# Minibinder recognition of ThiS

The target is the thiamine biosynthesis protein ThiS from Clostridium.

Target sequence: MIKVNDKEIEFREGMTVVDILNLAGESVDQMVIVVVDGQVIPHIDLKMITAKDHMKISLLRVISGG

Starting minibinder: SESSEVAVVAKNVRNIVRFLIGMLENNAEFSDDKEKKRMRKDIKELKKILKKNPSSPESRKKIRRILKRLAPYFSPEDREVLEALIEMAA

Co-folded model of the target and the binder:
Amino acid sequence: MIKVNDKEIEFREGMTVVDILNLAGESVDQMVIVVVDGQVIPHIDLKMITAKDHMKISLLRVISGG
Amino acid sequence: SESSEVAVVAKNVRNIVRFLIGMLENNAEFSDDKEKKRMRKDIKELKKILKKNPSSPESRKKIRRILKRLAPYFSPEDREVLEALIEMAA
Repeated sequence: MIKVNDKEIEFREGMTVVDILNLAGESVDQMVIVVVDGQVIPHIDLKMITAKDHMKISLLRVISGG
Repeated sequence: SESSEVAVVAKNVRNIVRFLIGMLENNAEFSDDKEKKRMRKDIKELKKILKKNPSSPESRKKIRRILKRLAPYFSPEDREVLEALIEMAA
């Protein structure tokens, strides 16, 4: 299982972090800080990160006033 | 080869600073004149930090001060995570 904030996603070999986020229903843009196993990953690099079992992903989303 | 945990933490601070610059640049166009002027000052300071040493104690203190002003843009929980990531660079 992979954790995305409070959600758990089933791990499958060959998945990227982007695949995991899509399955979790999470969108990522320039207003979200993505932390993967304690590393802050720029959003443009996410597609190059291969998922591994027990990976923990935290999404820190900017709250805009509007 | 293996990277030290210190190198990971230093990279985290650098990536957080880059994120904050982009966020401030994006929000400055939305802000009134007084808030825009403050944001531009913070952008300038963050860019200086990137050029020098983002993970120094001095730089981290400045980053934390800027984050305090940005508290409305993050949940309390998310702000705690960001502050912890910055403190670990000590």

All structures and effects on binding described here are computed predictions rather than measurements.

## Leu60, Arg61 and the tip of the target's tail

Trial 1 changes Asp78 to Ser in the binder's fourth helix, and the predicted effect on binding is a gain. Aspartate rests against the target's Leu60. Serine keeps that contact and adds a hydrogen bond to the backbone of target Arg61. A small, neutral hydroxyl probably suits this spot better than a charge beside a leucine. Ser78 is carried forward, and this design becomes the incumbent.

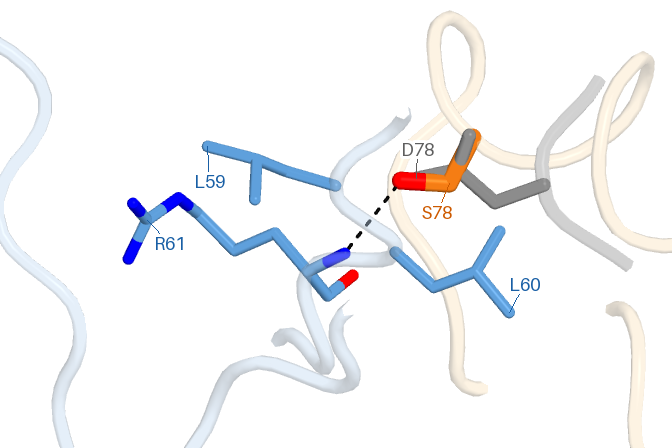
Asp78 to Ser beside target Leu59, Leu60 and Arg61, with the old side chain gray, the new one orange and the target's residues blue. These views use one predicted model apiece and draw its polar contacts as dashes; the text goes by what most predictions agree on, which may be fewer bonds.

Trial 2 changes Glu35 to Ala in the second helix, and the variant should bind about as well as the incumbent. Glutamate touches Gly65 near the target's C terminus, whereas alanine makes no lasting contact. That touch appears dispensable, but removing it brings no advantage, so Glu35 stays.

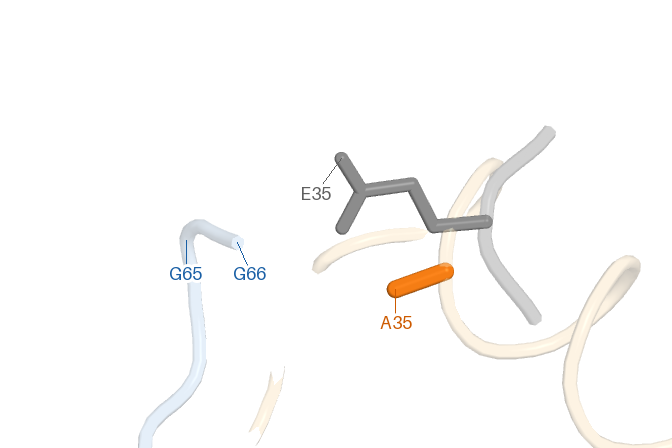
Glu35 to Ala near target Gly65 and Gly66.

Trial 3 gives the binder Ser78 to Trp, which is predicted to underperform the incumbent by a wide margin. Tryptophan lies against the target's Ile33 and Leu60 but gives up the hydrogen bond to the Arg61 backbone. Added hydrophobic contact does not seem to compensate, and the large ring may crowd a place where the chains approach closely.

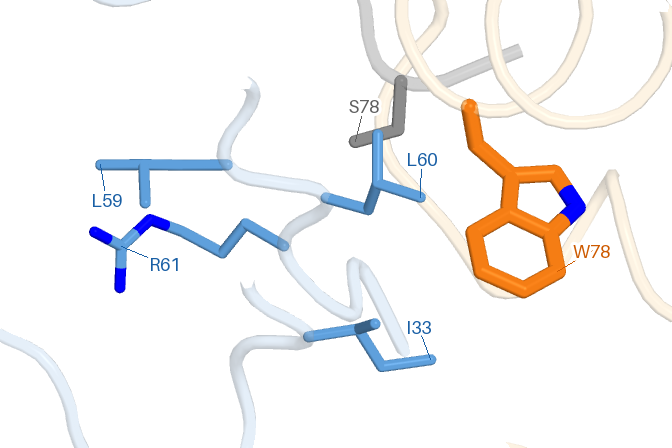
Ser78 to Trp among target Ile33, Leu59, Leu60 and Arg61.

## The Met31 and Val62 patch and the neighboring strands

Trial 4 changes Phe30 to His in a binder loop, and the computed result is a loss of binding. Phenylalanine covers the target's Met31, Val62 and Ser64, while histidine settles on none of them. Binder Phe74 also loses touch with target Ile33. The smaller, more polar ring is probably a poor partner for methionine and valine.

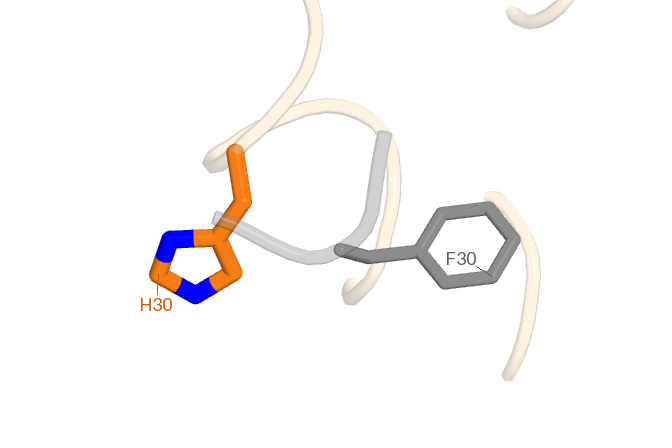
Phe30 to His, with the old binder laid onto the new pose and no target residue close enough to draw.

Trial 5 changes Asn27 to His in the same loop, and this variant should bind less tightly than the incumbent. Asparagine forms a hydrogen bond with the target's Gln30 and leans on its Met31. Histidine only grazes target Met31 and Val62. Although it too can form hydrogen bonds, its ring apparently cannot reproduce the geometry of the amide.

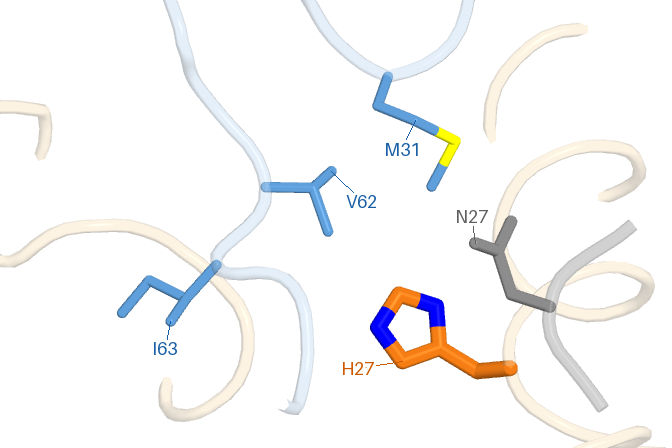
Asn27 to His near target Met31, Val62 and Ile63, with the old binder laid onto the new pose.

In trial 6 the binder carries Val81 to Glu in the fourth helix and is expected to fall short of the incumbent. Valine nestles against the target's strand residues Val35, Ser58 and Leu60. Glutamate keeps Leu60 and forms a hydrogen bond to Ser58, but loses Val35. The new bond probably does not repay the cost of placing a charge on a largely nonpolar surface.

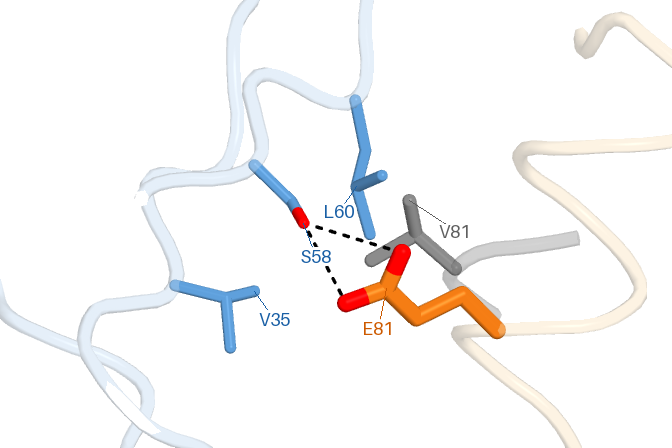
Val81 to Glu against target Val35, Ser58 and Leu60.

Trial 7 changes the binder's Phe30 to Gln, and the prediction is a loss. Like histidine, glutamine fails to maintain the contacts with target Met31, Val62 and Ser64. Binder Met23 also parts from target Met31, and binder Phe74 from Ile33. A flexible polar chain seems unable to replace a broad hydrophobic face.

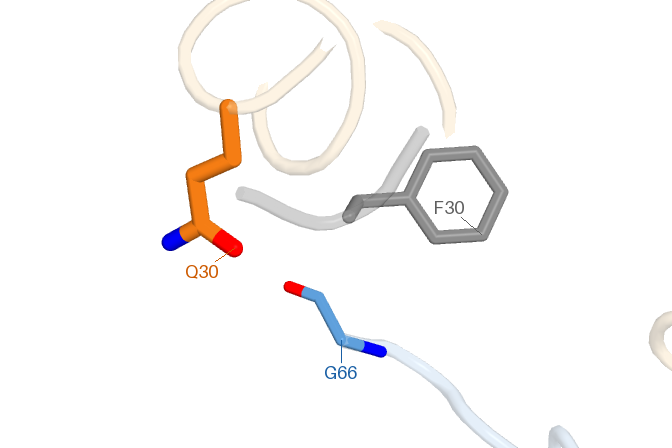
Binder Phe30 to Gln near target Gly66, with the old binder laid onto the new pose.

## Along the tail from Val62 to Gly65

Trial 8 changes Phe74 to Gln in the loop after the third helix, and the variant should bind far less tightly than the incumbent. Phenylalanine spans the target's Ile33, Leu60 and Val62. Glutamine leaves that cluster to touch Ile63 and form a hydrogen bond with its backbone, while binder Tyr73 loses its own backbone bond to Ile63. The size of the effect suggests that Phe74 is a hydrophobic anchor.

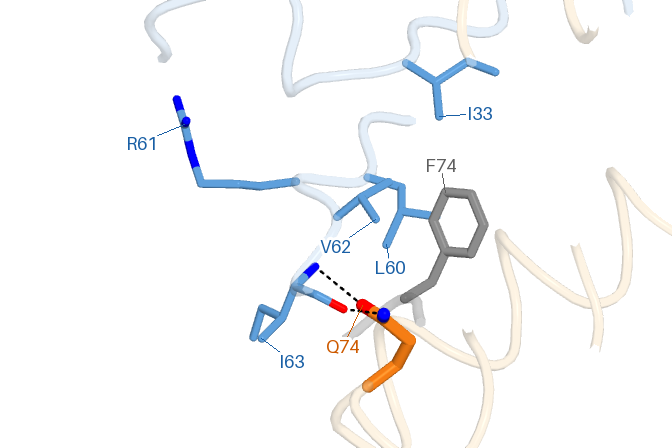
Phe74 to Gln beside target Ile33, Leu60, Val62 and Ile63.

Trial 9 gives the binder Glu35 to Asp, which is predicted to underperform the incumbent. The shorter acid loses the contact with target Gly65. Alanine loses it too without penalty, so that contact does not explain the result. Aspartate is less favorable in a helix than either glutamate or alanine, which may be the difference.

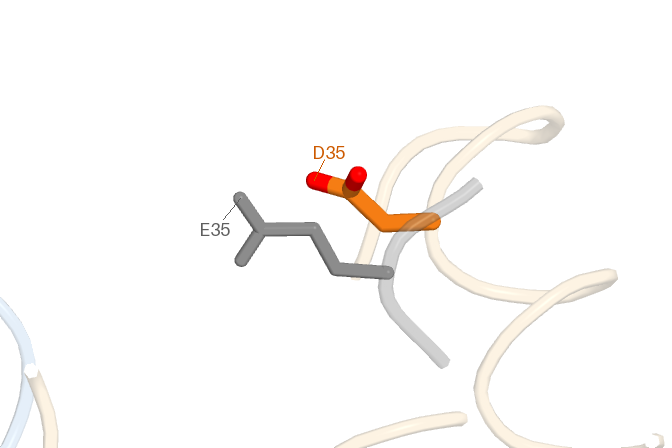
Glu35 to Asp, with the old binder laid onto the new pose and no target residue close enough to draw.

Trial 10 changes the binder's Phe30 to Ala, for a computed loss of binding. The methyl group holds none of the ring's contacts with target Met31, Val62 and Ser64, and binder Phe74 again leaves Ile33. Since histidine, glutamine and alanine all fare worse, the position seems to need both size and hydrophobicity.

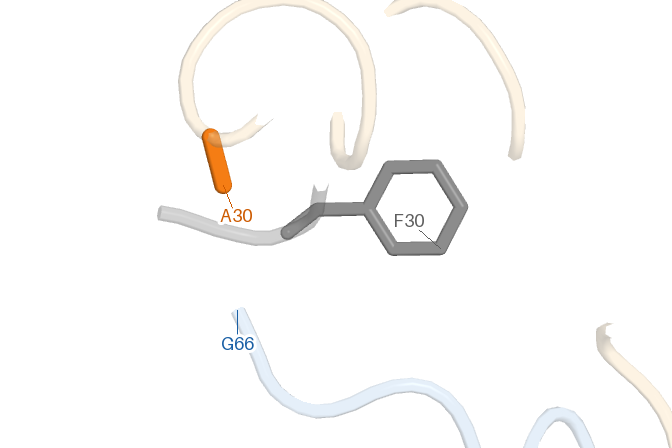
Phe30 to Ala near target Gly66, with the old binder laid onto the new pose.

Trial 11 changes Tyr73 to His in the third helix, and the variant should bind more tightly than the incumbent. Both residues make the same backbone-to-backbone hydrogen bond with target Ile63. Elsewhere, binder Phe30 gains contact with Ile63 and binder Asn26 loses target Gln30. The smaller ring may let the tail settle against Phe30, though the contacts at position 73 do not themselves explain the gain. His73 joins Ser78 in the new incumbent.

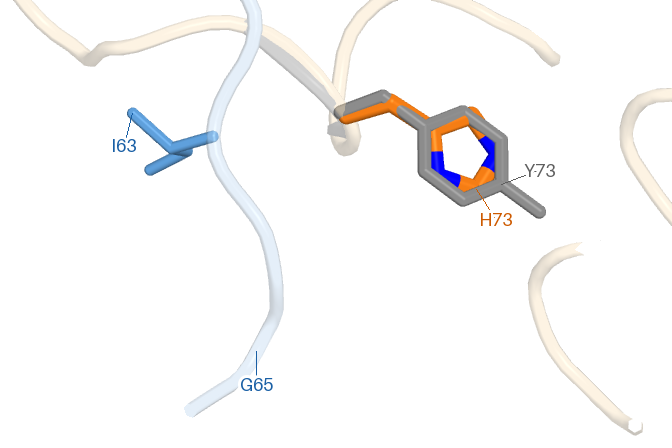
Tyr73 to His beside target Ile63 and Gly65.

## Binder loops away from and at the interface

Trial 12 gives the binder Asn53 to Asp, which is predicted to trail the incumbent by a large margin. Neither residue at this loop position has a lasting contact with the target. Yet binder Asn27 loses its hydrogen bond to target Gln30, Phe19 leaves target Val62, and Phe30 leaves target Met31. The effect is presumably indirect, and the contacts do not reveal its cause.

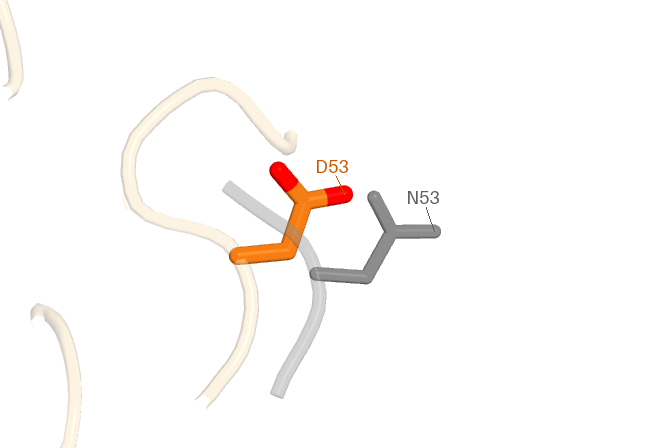
Asn53 to Asp, with the old binder laid onto the new pose and no target residue close enough to draw.

Trial 13 changes Phe74 to Lys, and the computed result is a large loss. Lysine abandons the target's Ile33, Leu60 and Val62 and only brushes Ile63. The binder shifts on the target, and its Phe30 comes away from Met31 and Val62. Together with the glutamine result, this suggests that a hydrophobic ring at position 74 helps hold the whole arrangement in place.

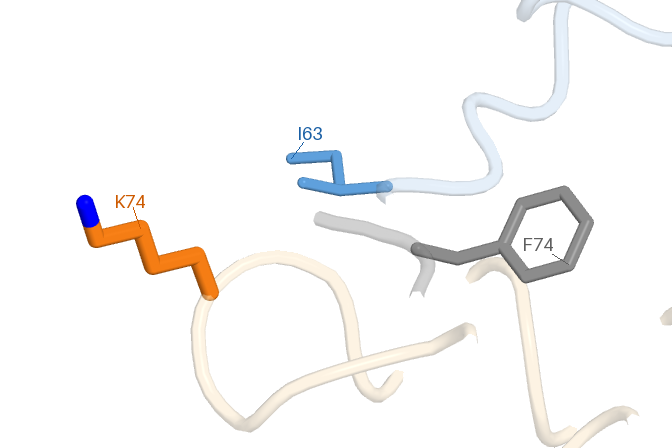
Phe74 to Lys near target Ile63, with the old binder laid onto the new pose.

## The target's face from Gln30 to His43

Trial 14 changes Asn15 to Leu in the first helix, and the variant should bind less tightly than the incumbent. Leucine keeps the contacts with target Val40 and Pro42 but cannot make asparagine's hydrogen bond to the Val40 backbone. Even between nonpolar side chains, an exposed backbone group can call for a polar partner, as it seems to here.

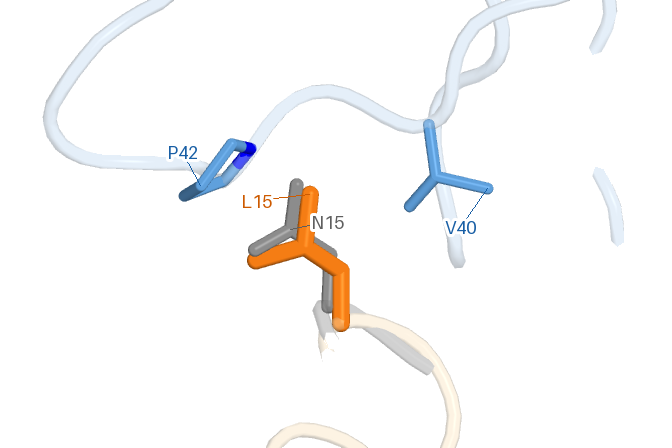
Asn15 to Leu against target Val40 and Pro42.

In trial 15 the binder carries Gly22 to Thr, also in the first helix, and is expected to fall far short of the incumbent. Glycine has no persistent target contact. Threonine meets the target's Gln30, which loses both its contact with binder Phe19 and its hydrogen bond with binder Asn27. Glycine probably leaves room that these interactions need, and a branched side chain may also strain the helix.

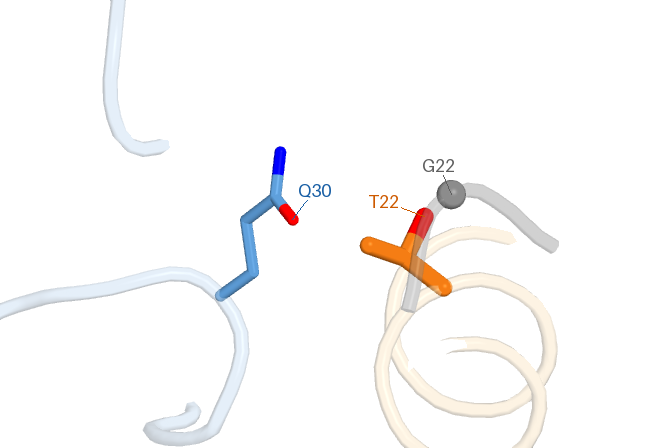
Gly22 to Thr beside target Gln30.

Trial 16 changes Phe19 to Tyr in the first helix, and the prediction is a loss. Phenylalanine contacts the target's Gln30, Met31, Val32, Ile33 and Val62. Of these, tyrosine keeps only Ile33, lying instead along target Val40 to His43 and forming hydrogen bonds to the backbone of Val34, Ile41 and His43. The hydroxyl appears to draw the ring toward polar partners, and those bonds do not seem to offset the patch it vacates.

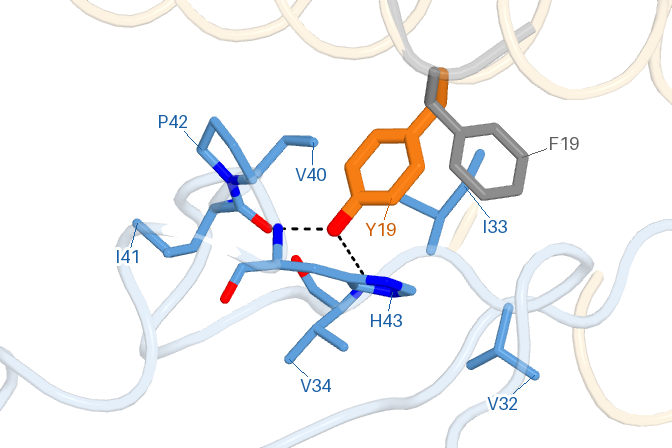
Phe19 to Tyr among target Val32, Ile33, Val34 and Val40 to His43.

Trial 17 changes Met88 to Asn near the end of the fourth helix, and the variant should bind less tightly than the incumbent. Methionine only skims target Gly38, and asparagine has no stable contact. Binder Val81 also leaves target Val35, and binder Glu35 loses a hydrogen bond to the target's Gly65 backbone. With so little direct contact at stake, asparagine's weaker preference for helices is a plausible cause.

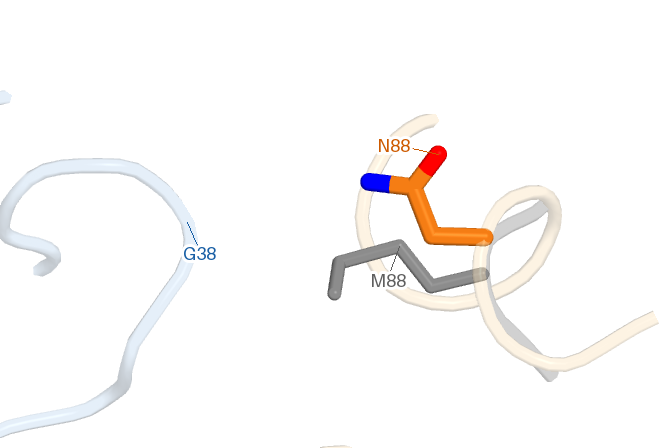
Met88 to Asn near target Gly38.

Trial 18 gives the binder Phe19 to Ile, which is predicted to underperform the incumbent. Isoleucine retains target Ile33 but not Gln30, Met31, Val32 or Val62, although binder Met23 picks up Gln30 and Val32. Hydrophobicity alone appears insufficient. Taken with tyrosine, this points to a need for a broad, wholly nonpolar ring.

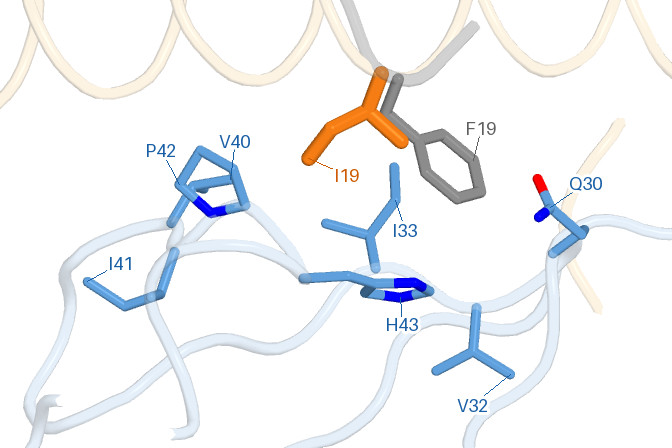
Phe19 to Ile near target Gln30, Val32, Ile33 and Val40 to His43.

## The interface as a whole

The best design overall comes from trial 11. It carries Asp78 to Ser and Tyr73 to His, has a confidently modelled interface, and is predicted to bind better than the starting design.

Final sequence: SESSEVAVVAKNVRNIVRFLIGMLENNAEFSDDKEKKRMRKDIKELKKILKKNPSSPESRKKIRRILKRLAPHFSPESREVLEALIEMAA

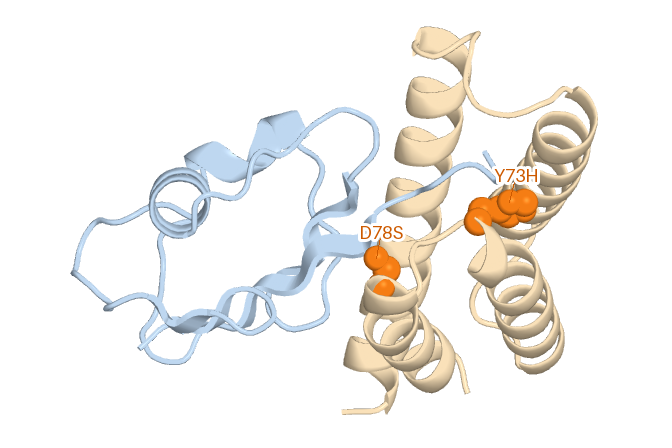
The final complex, with the target pale blue, the binder pale orange and the side chains that differ from the start as orange spheres.

The predictions favor a binder that covers the target's Met31, Ile33, Leu60 and Val62 with phenylalanines at positions 19, 30 and 74. Replacing Phe74 with a polar or charged residue is the most costly of those changes. Beside them, the compact, nonpolar Val81 suits target Val35 and Leu60.

Around this core, the models favor small polar side chains with specific partners: Asn15 for the target's Val40 backbone, Asn27 for its Gln30, and Ser78 for its Arg61 backbone. Binder Asn12, which no trial varies, bonds to the backbone of target Gly38 and Val40. Histidine is preferred to tyrosine at position 73, where the binder's backbone pairs with target Ile63, and position 35 accepts glutamate or alanine.

The predictions argue against added bulk at positions 22 and 78, acids beside Leu60 at positions 78 and 81, and trading hydrophobic cover for new hydrogen bonds. They also disfavor aspartate at positions 35 and 53 and asparagine at position 88, even though these residues sit at or beyond the edge of the interface.